# Mutations in a minibinder against a thiamine ABC transporter ATP-binding protein

The surface covered by the binder ran from a polar, partly acidic edge, across a hydrophobic centre rich in phenylalanine, to a second nonpolar patch beside a lysine-bearing loop. It belonged to the ATP-binding protein of a bacterial thiamine ABC transporter.

Target sequence: MIEIKKLHIALDDWQLTADLSLAQGQFCALIGPSGAGKSTILNAIAGFLPIGPGQIRINGQDLAPLPPAARPVAMLFQEHNLFAHMSIADNVALGINPSLKLTVAEQGAVAEALDQVGLTDMGNRLPRALSGGQRQRASLARAMLRKKDVLLLDEPFAALGPALRKEMLALVADLSRQNGQTVIMVTHHPEDAKIASDITALVDEGHIAQCGRTDAVFASPCEALKRYLGL

Starting binder, 80 residues with three helices: MDLFEFFLERYQDLSKKGKVTESERRKFQRALFQLNNLLAQLEEFDDDDDDDDDDERLLRLIRETINEIRRLFRRVRRRR

Predicted structure:
């Protein structure tokens, strides 16, 4: 369960205020215009922006005193962060065993993670041998192996064509549900929210202008959402 | 204050002041997140099972990530 209560972040000449609650296992999409505050919310959860005491809690734990690595979050960035000198299997293995001395069981878990993201039998390749989209799938496999309570997605799969993006979003939604993970995804594509999310929040001009079940939000959009969608 | 905390605070200051582009933000955060995870994992594996190959590989990854962060700061500084 994620609780954002009276979050306030002041940047140079701009500010964000937000309230958001997610139950365990929910998939939330943050949508809205560029510069509206979507990434600011994600960055506050991840620990890249300082927050006040009690403004963000995960499973009752206040995040404010925690450095990024101590937070119960895994993160997938728009661009992959694979090490160019390591095989895909070794890159993914950093999610489960950073020594890279894997037991047989851990080797199997890496292979299974690669298979789940459609990289079957590609573990021996270097990142250079994969497409940008395939490298992003490897990053997802690594993030899923970390088995953190919360998964943060920063414009995932943006390099993929629409059909493959839809497939990967459905996969992430299915895998996160199987693992009981709570997900927050930042996207500028409203269709991503429709594919993957239970909850959609429109972030507009530094605040959450509408939030609710994804089907309800799109069935009865507020004025800010209508403008964002071009309706 | 360790090197990770120094980088994080410097990045946060630049980001709060609006001096980092969206593309640079993503690169900084990716590199910072990776560095912190590698450093945390190094501390967890400070036991008696010291294979020189394992230590050298992990330290190489840390150095590579540090160098990427330094390059990102230089890029922002040159634009100023």
């Amino acid at each position: 369960m994620i609780e954002i209560k009276k979050l306030h972040i002041a940047l140079d000449d701009w500010q964000l205020t937000a309230d958001l609650s997610l139950a365990q296992g929910q998939f939330c999409a943050l949508i809205g215009p560029s510069g509206a505050g979507k990434s600011t919310i994600l960055n506050a959860i991840a620990g890249f922006l300082p927050i006040g005491p009690g403004q963000i809690r995960i499973n009752g734990q206040d995040l404010a005193p925690l450095p990024p690595a101590a937070r119960p979050v895994a993160m997938l960035f728009q661009e992959h962060n694979l090490f160019a000198h390591m095989s895909i299997a070794d890159n993914v293995a950093l999610g489960i065993n950073p020594s890279l001395k894997l037991t047989v069981a851990e080797q199997g878990a890496v292979a299974e993670a690669l298979d789940q993201v459609g990289l079957t039998d590609m573990g021996n390749r270097l990142p250079r041998a994969l497409s940008g989209g395939q490298r992003q799938r490897a990053s997802l496999a690594r993030a899923m192996l970390r088995k953190k309570d919360v998964l943060l997605l920063d414009e995932p799969f943006a390099a993929l064509g629409p059909a493959l993006r839809k497939e990967m979003l459905a996969l992430v939604a299915d895998l996160s549900r199987q693992n009981g993970q709570t997900v927050i995804m930042v996207t500028h594509h409203p269709e991503d929210a429709k594919i993957a999310s239970d909850i959609t929040a429109l972030v507009d001009e530094g605040h959450i202008a509408q939030c609710g079940r994804t089907d309800a939000v799109f069935a009865s959009p507020c004025e800010a959402l209508k403008r964002y969608l071009g309706l | 204050m360790d090197l990770f905390e120094f980088f994080l605070e410097r990045y946060q200051d630049l980001s709060k002041k609006g001096k980092v582009t969206e593309s640079e933000r993503r690169k900084f955060q990716r590199a910072l997140f990776q560095l912190n995870n590698l450093l945390a994992q190094l501390e967890e594996f400070d036991d008696d099972d010291d294979d020189d190959d394992d230590d050298e590989r992990l330290l190489r990854l840390i150095r590579e990530t540090i160098n990427e962060i330094r390059r990102l700061f230089r890029r922002v500084r040159r634009r100023r």

All structures and binding outcomes here were predicted by computation, and none was measured. Each mutant was made from the best design so far, called the incumbent, and compared with it.

## The flanking helices

L61F/E64K altered binder helix 3, where Leu61 lay against target Phe83, Met86 and Leu94, and Glu64 also met Phe83. For this mutant, predicted affinity fell relative to the starting design. No reliable binding arrangement emerged, so contacts could not explain the result, and the added bulk could not be separated from the charge reversal.

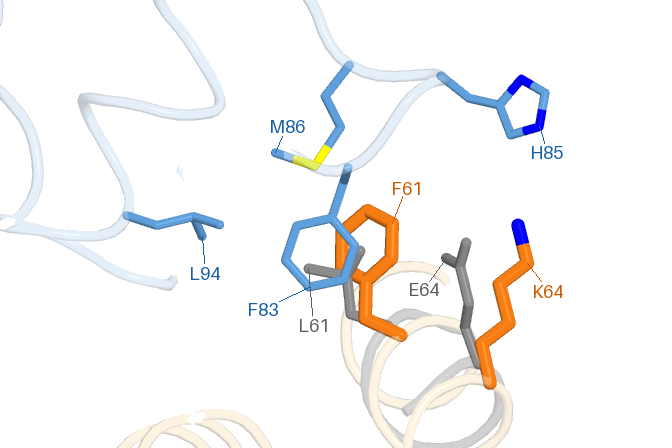
L61F/E64K near target Phe83, His85, Met86 and Leu94, with old side chains gray, new ones orange and target residues blue. Only one of the repeated predictions is pictured each time, with dashes for its possible hydrogen bonds; only those that persist from model to model count as bonds in the text.

L8H/K16R altered helix 1, where Leu8 touched target Phe48, and Lys16 touched target Leu11 and shared a backbone hydrogen bond with Asp12. Introduced into this binder, the pair was a setback for predicted binding. The binder could not be placed with confidence. A polar histidine may have suited Phe48 poorly, but neither mutation was tested alone.

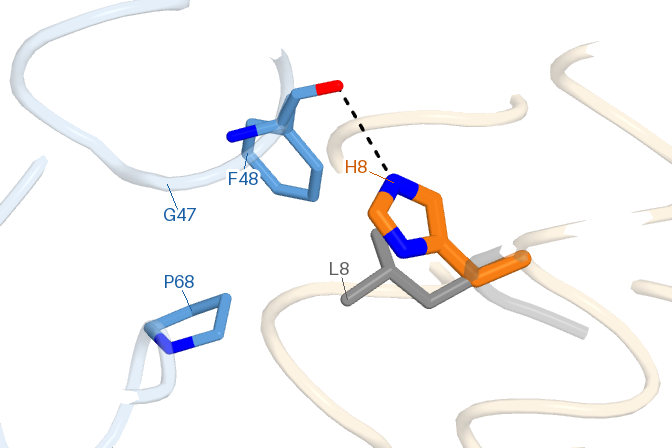
L8H near target Gly47, Phe48 and Pro68.

L61I moved the branch point of the side chain facing target Phe83, Met86 and Leu94. Against the incumbent, its computed binding was equivalent. Isoleucine kept the same partners, suggesting that either aliphatic shape suited this patch. The starting design remained the incumbent.

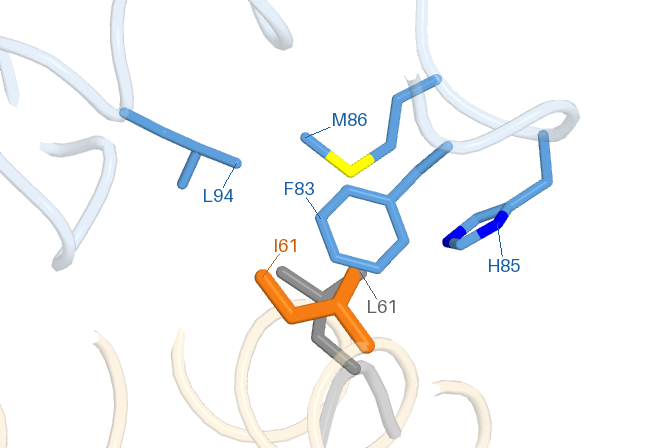
L61I beside target Phe83, His85, Met86 and Leu94.

## Helix 2 and the hydrophobic centre

R30P removed an arginine that contacted target Phe77 and Asn81, formed a salt bridge with Glu79, and hydrogen-bonded to the backbones of Glu79 and His80. In short, better binding was predicted, and R30P was carried forward. Proline still met Phe77 and Asn81, while binder Lys27 took over the salt bridge and binder Gln29 reached Phe77. The compact ring may have let helix 2 settle more favorably, despite proline's usual cost to a helix.

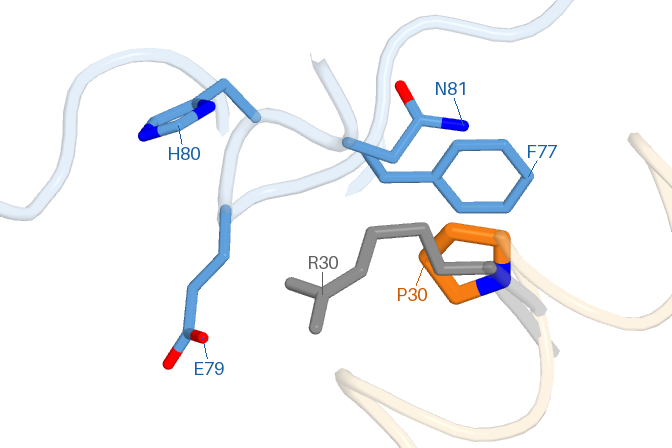
R30P beside target Phe77, Glu79, His80 and Asn81.

Q29R replaced a glutamine that hydrogen-bonded to target Asn43 and rested against Phe48 and Phe77. The prediction classed this mutant as affinity-reducing. Arginine kept those contacts and paired with target Asp154, but binder Arg25 lost its own bridge to Asp154, and binder Lys27 its bridge to target Glu79. The new charge thus appeared to displace existing interactions.

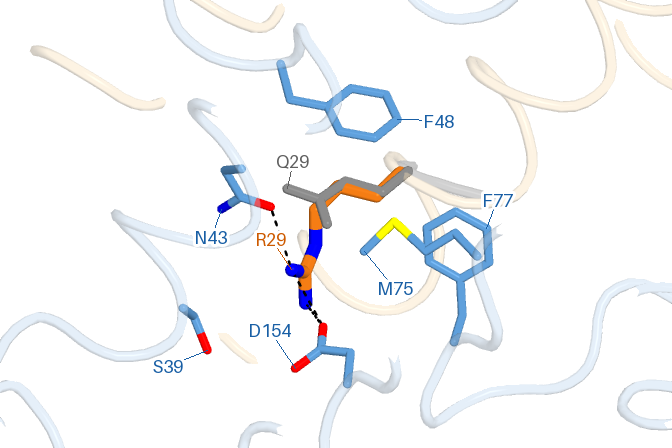
Q29R among target Asn43, Phe48, Phe77 and Asp154.

F33W enlarged the ring that sat against target Phe48, Pro68 and Phe77. Predicted affinity rose, and this mutant became the incumbent. Tryptophan retained those partners and also reached target Ala46, Val73, Ala74 and Met75. The indole probably filled a hydrophobic hollow that phenylalanine had only partly occupied.

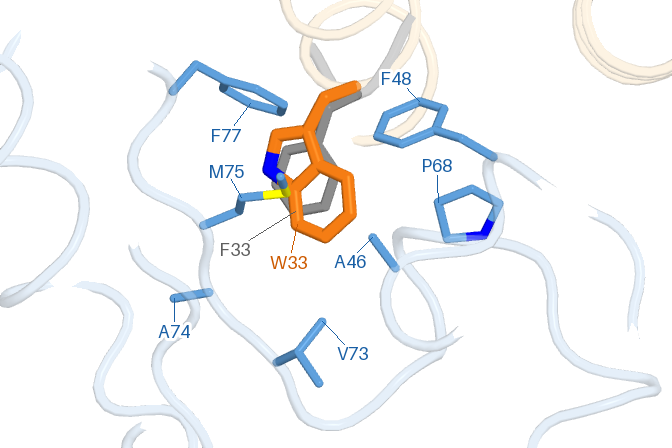
F33W among target Ala46, Phe48, Pro68, Val73, Ala74, Met75 and Phe77.

N37H changed an asparagine that only grazed target Ala69 and Arg146. In this binder it was a neutral change for modelled binding and was not kept. Histidine leaned against Arg146, but binder Trp33 lost touch with target Ala46, possibly offsetting the gain.

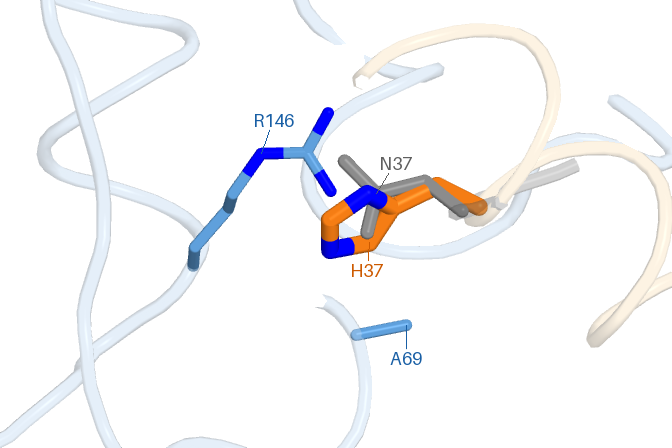
N37H beside target Ala69 and Arg146.

N36S/N37H repeated that mutation and also shortened binder Asn36, which touched target Ala69 and hydrogen-bonded to its backbone. Compared with the incumbent, predicted binding was stronger, and both mutations were retained. Serine preserved the hydrogen bond, and histidine now engaged both Ala69 and Arg146. Because N37H alone had been neutral, the gain seemed to require the smaller serine, acting either by itself or together with histidine.

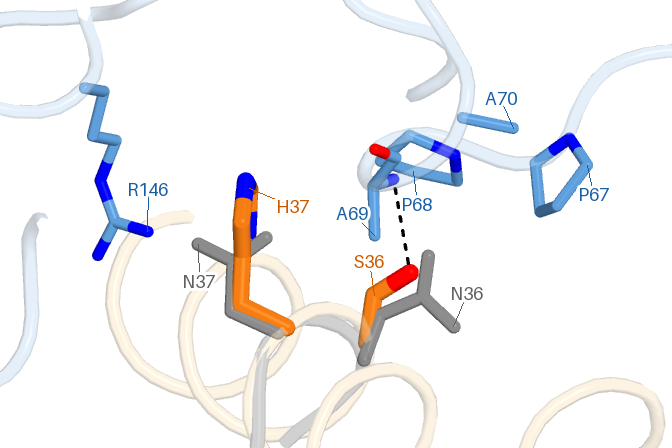
N36S/N37H near target Pro68, Ala69 and Arg146.

## The rim and the polar edge

L8M/S15V/Q41A/D54E spanned all three helices. Binder Leu8 had touched target Phe48, and Ser15 had skimmed target Leu49. Binder Gln41 had met target Pro98 and hydrogen-bonded to the Leu94 backbone, while binder Asp54 lay against target Ser99 and Lys101. The computed verdict was likely better binding, and all four were carried forward. Methionine spanned Phe48 and Pro68 of the target, valine settled on Leu49, alanine kept Pro98 without the hydrogen bond, and glutamate kept Lys101. Fuller nonpolar contact along helix 1 was a plausible cause, although no mutation was isolated.

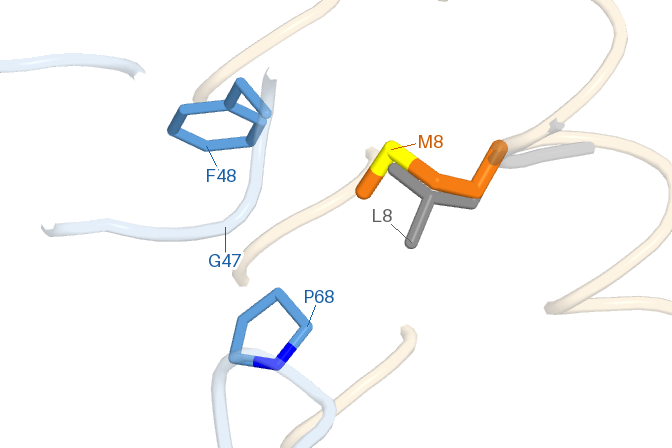
L8M near target Gly47, Phe48 and Pro68.

V15W/Q29F/Q34A/H37Y introduced three aromatic side chains and an alanine. On the target, the valine had touched Leu49, the first glutamine Asn43, Phe48 and Phe77, the second glutamine Phe83, and the histidine Ala69 and Arg146. This mutant was predicted to be strongly affinity-reducing. Tryptophan added target Ser39 and phenylalanine added target Leu42 and Met75, but the hydrogen bond to Asn43 disappeared. Alanine no longer reached Phe83, and tyrosine lost Ala69. The extra bulk apparently failed to repay these losses, though no single mutation could be blamed.

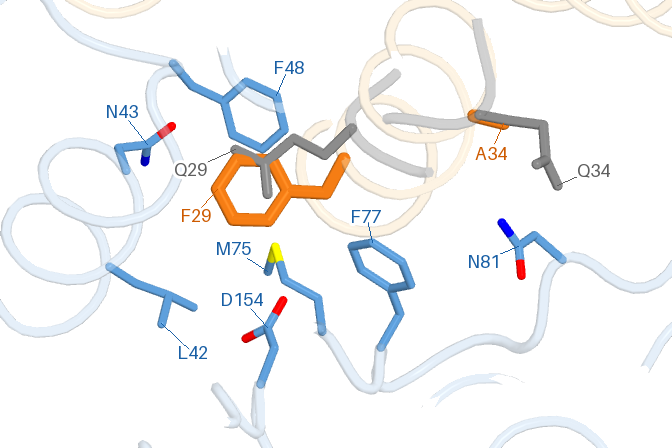
Q29F/Q34A near target Asn43, Phe48, Met75, Phe77 and Asn81.

R26E/Q34L/A41Q/L58Q reversed the charge of binder Arg26, which hydrogen-bonded to target Gln78 and lay along Glu79. Binder Gln34 and Ala41 had touched target Phe83 and Pro98, respectively, and binder Leu58 had brushed target Pro98 and Ser99. Together, the mutations were a setback for expected binding. Positions 34 and 41 kept their partners, and the new Gln58 hydrogen-bonded to the Pro98 backbone. However, binder Glu26 sat close to target Glu79, and binder Arg25 lost its bridge to target Asp154. Repulsion at the acidic edge was a likely contributor, though not tested separately.

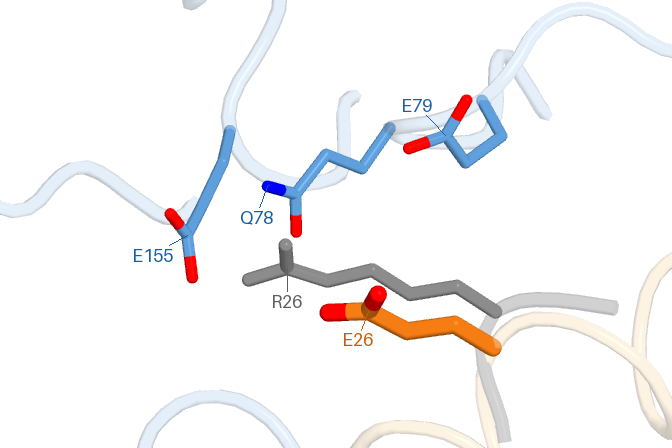
R26E beside target Gln78, Glu79 and Glu155.

## The target loop around Pro98

L38F enlarged a leucine that scarcely reached target Pro98. Against the incumbent, predicted binding was equivalent, and the mutation was not adopted. Phenylalanine contacted target Phe83, Leu94 and Pro98, but binder Lys27 and Pro30 lost their polar links to target Glu79 and Asn81. The gains and losses may have cancelled.

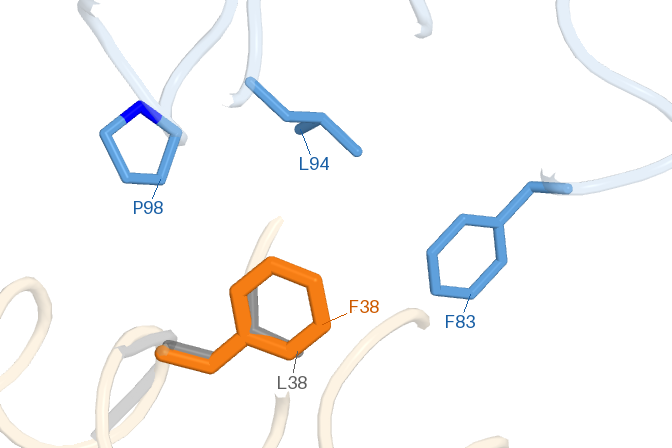
L38F among target Phe83, Leu94 and Pro98.

D53E/L58V changed binder Asp53, which had no lasting target contact, and Leu58, at the fringe of target Pro98 and Ser99. In brief, no change in binding was expected, and the incumbent stood. Glutamate found no steady partner and valine touched Ser99, consistent with peripheral positions that tolerated conservative changes.

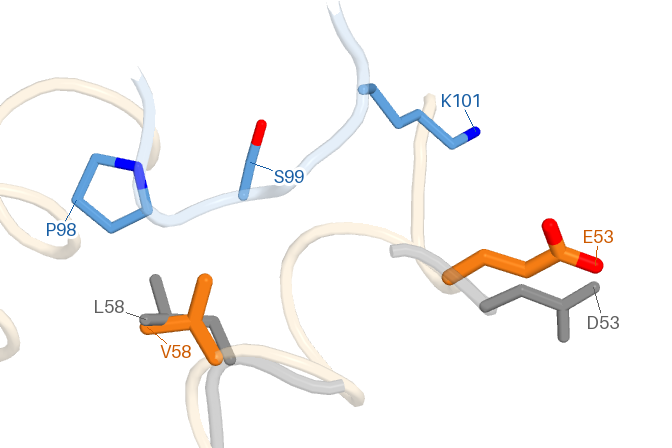
D53E/L58V near target Pro98, Ser99 and Lys101.

## The surface around target Phe48

K16A/Q29R trimmed the lysine that met target Leu11 and Asp12, and again replaced the glutamine facing target Asn43, Phe48 and Phe77. The mutant was computed to be affinity-neutral and was not kept. Alanine lost Leu11 but preserved the backbone bond to Asp12. Arginine again took target Asp154 from binder Arg25, this time without hydrogen-bonding to Asn43. That exchange therefore did not always bring a net penalty, and the contacts did not settle why the two Q29R mutants fared differently.

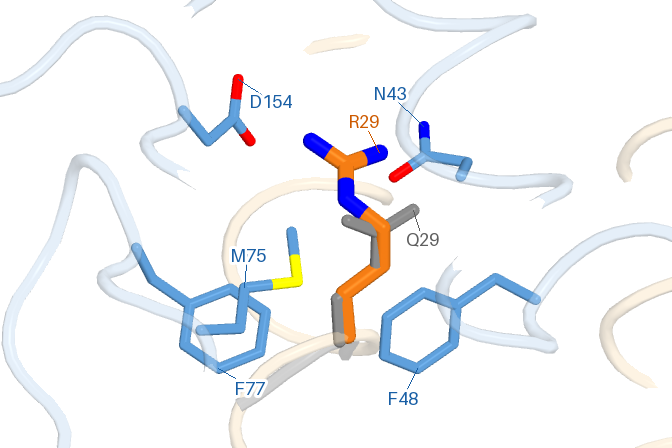
Q29R among target Asn43, Phe48, Met75, Phe77 and Asp154.

L32I/W33V/A41N/E54Y replaced the tryptophan in the central hollow, a leucine in faint contact with target Phe48, an alanine on target Pro98 and a glutamate on target Lys101. Predicted affinity fell sharply relative to the incumbent. Isoleucine met Phe48, asparagine kept Pro98, and tyrosine lay against target Ser99 and Lys101. Valine, however, reached only Phe48 and Phe77 in the hollow. Vacating that space was the likeliest cause, in keeping with F33W, although the other mutations may have contributed.

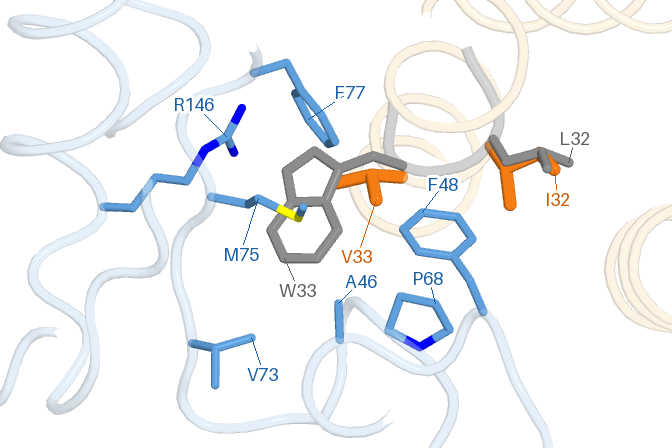
L32I/W33V near target Ala46, Phe48, Pro68, Val73, Met75 and Phe77.

## The interface as a whole

The best design carried L8M/S15V/R30P/F33W/N36S/N37H/Q41A/D54E. It was predicted to bind far better than the starting design, with a confidently modelled interface.

Final sequence: MDLFEFFMERYQDLVKKGKVTESERRKFQPALWQLSHLLAALEEFDDDDDDDDEDERLLRLIRETINEIRRLFRRVRRRR

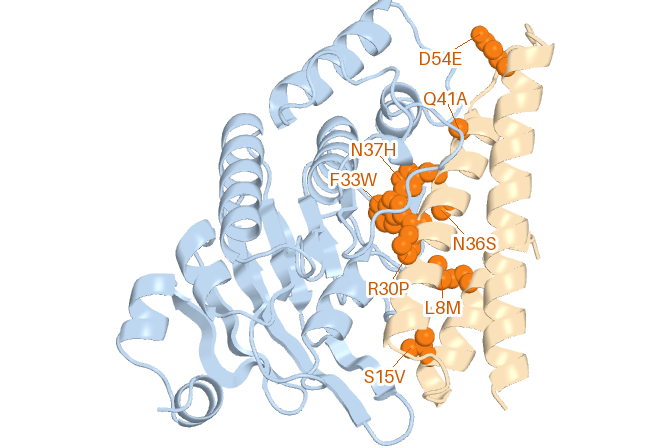
The final complex, with the target pale blue, the binder pale orange and side chains that differ from the start as orange spheres.

The predictions favored an interface carried by binder helix 2, with tryptophan at position 33 filling the hollow lined by target Phe48, Met75 and Phe77. Around it they favored compact proline at 30, small polar serine at 36 paired with histidine at 37, and a hydrogen-bonding glutamine at 29. Basic residues at binder positions 25 to 27 complemented target Asp154 and Glu79. On the flanks, nonpolar side chains at 8 and 15 were favored as part of a group with alanine at 41 and glutamate at 54, while leucine or isoleucine at 61 covered the target's Phe83 patch.

On the evidence of combined mutations, the predictions argued against a small residue at 33, an acid at 26, histidine at 8, phenylalanine at 61 with lysine at 64, and several new aromatics at once. Added contacts brought no predicted benefit where they came at the expense of the existing salt bridges to the acidic edge.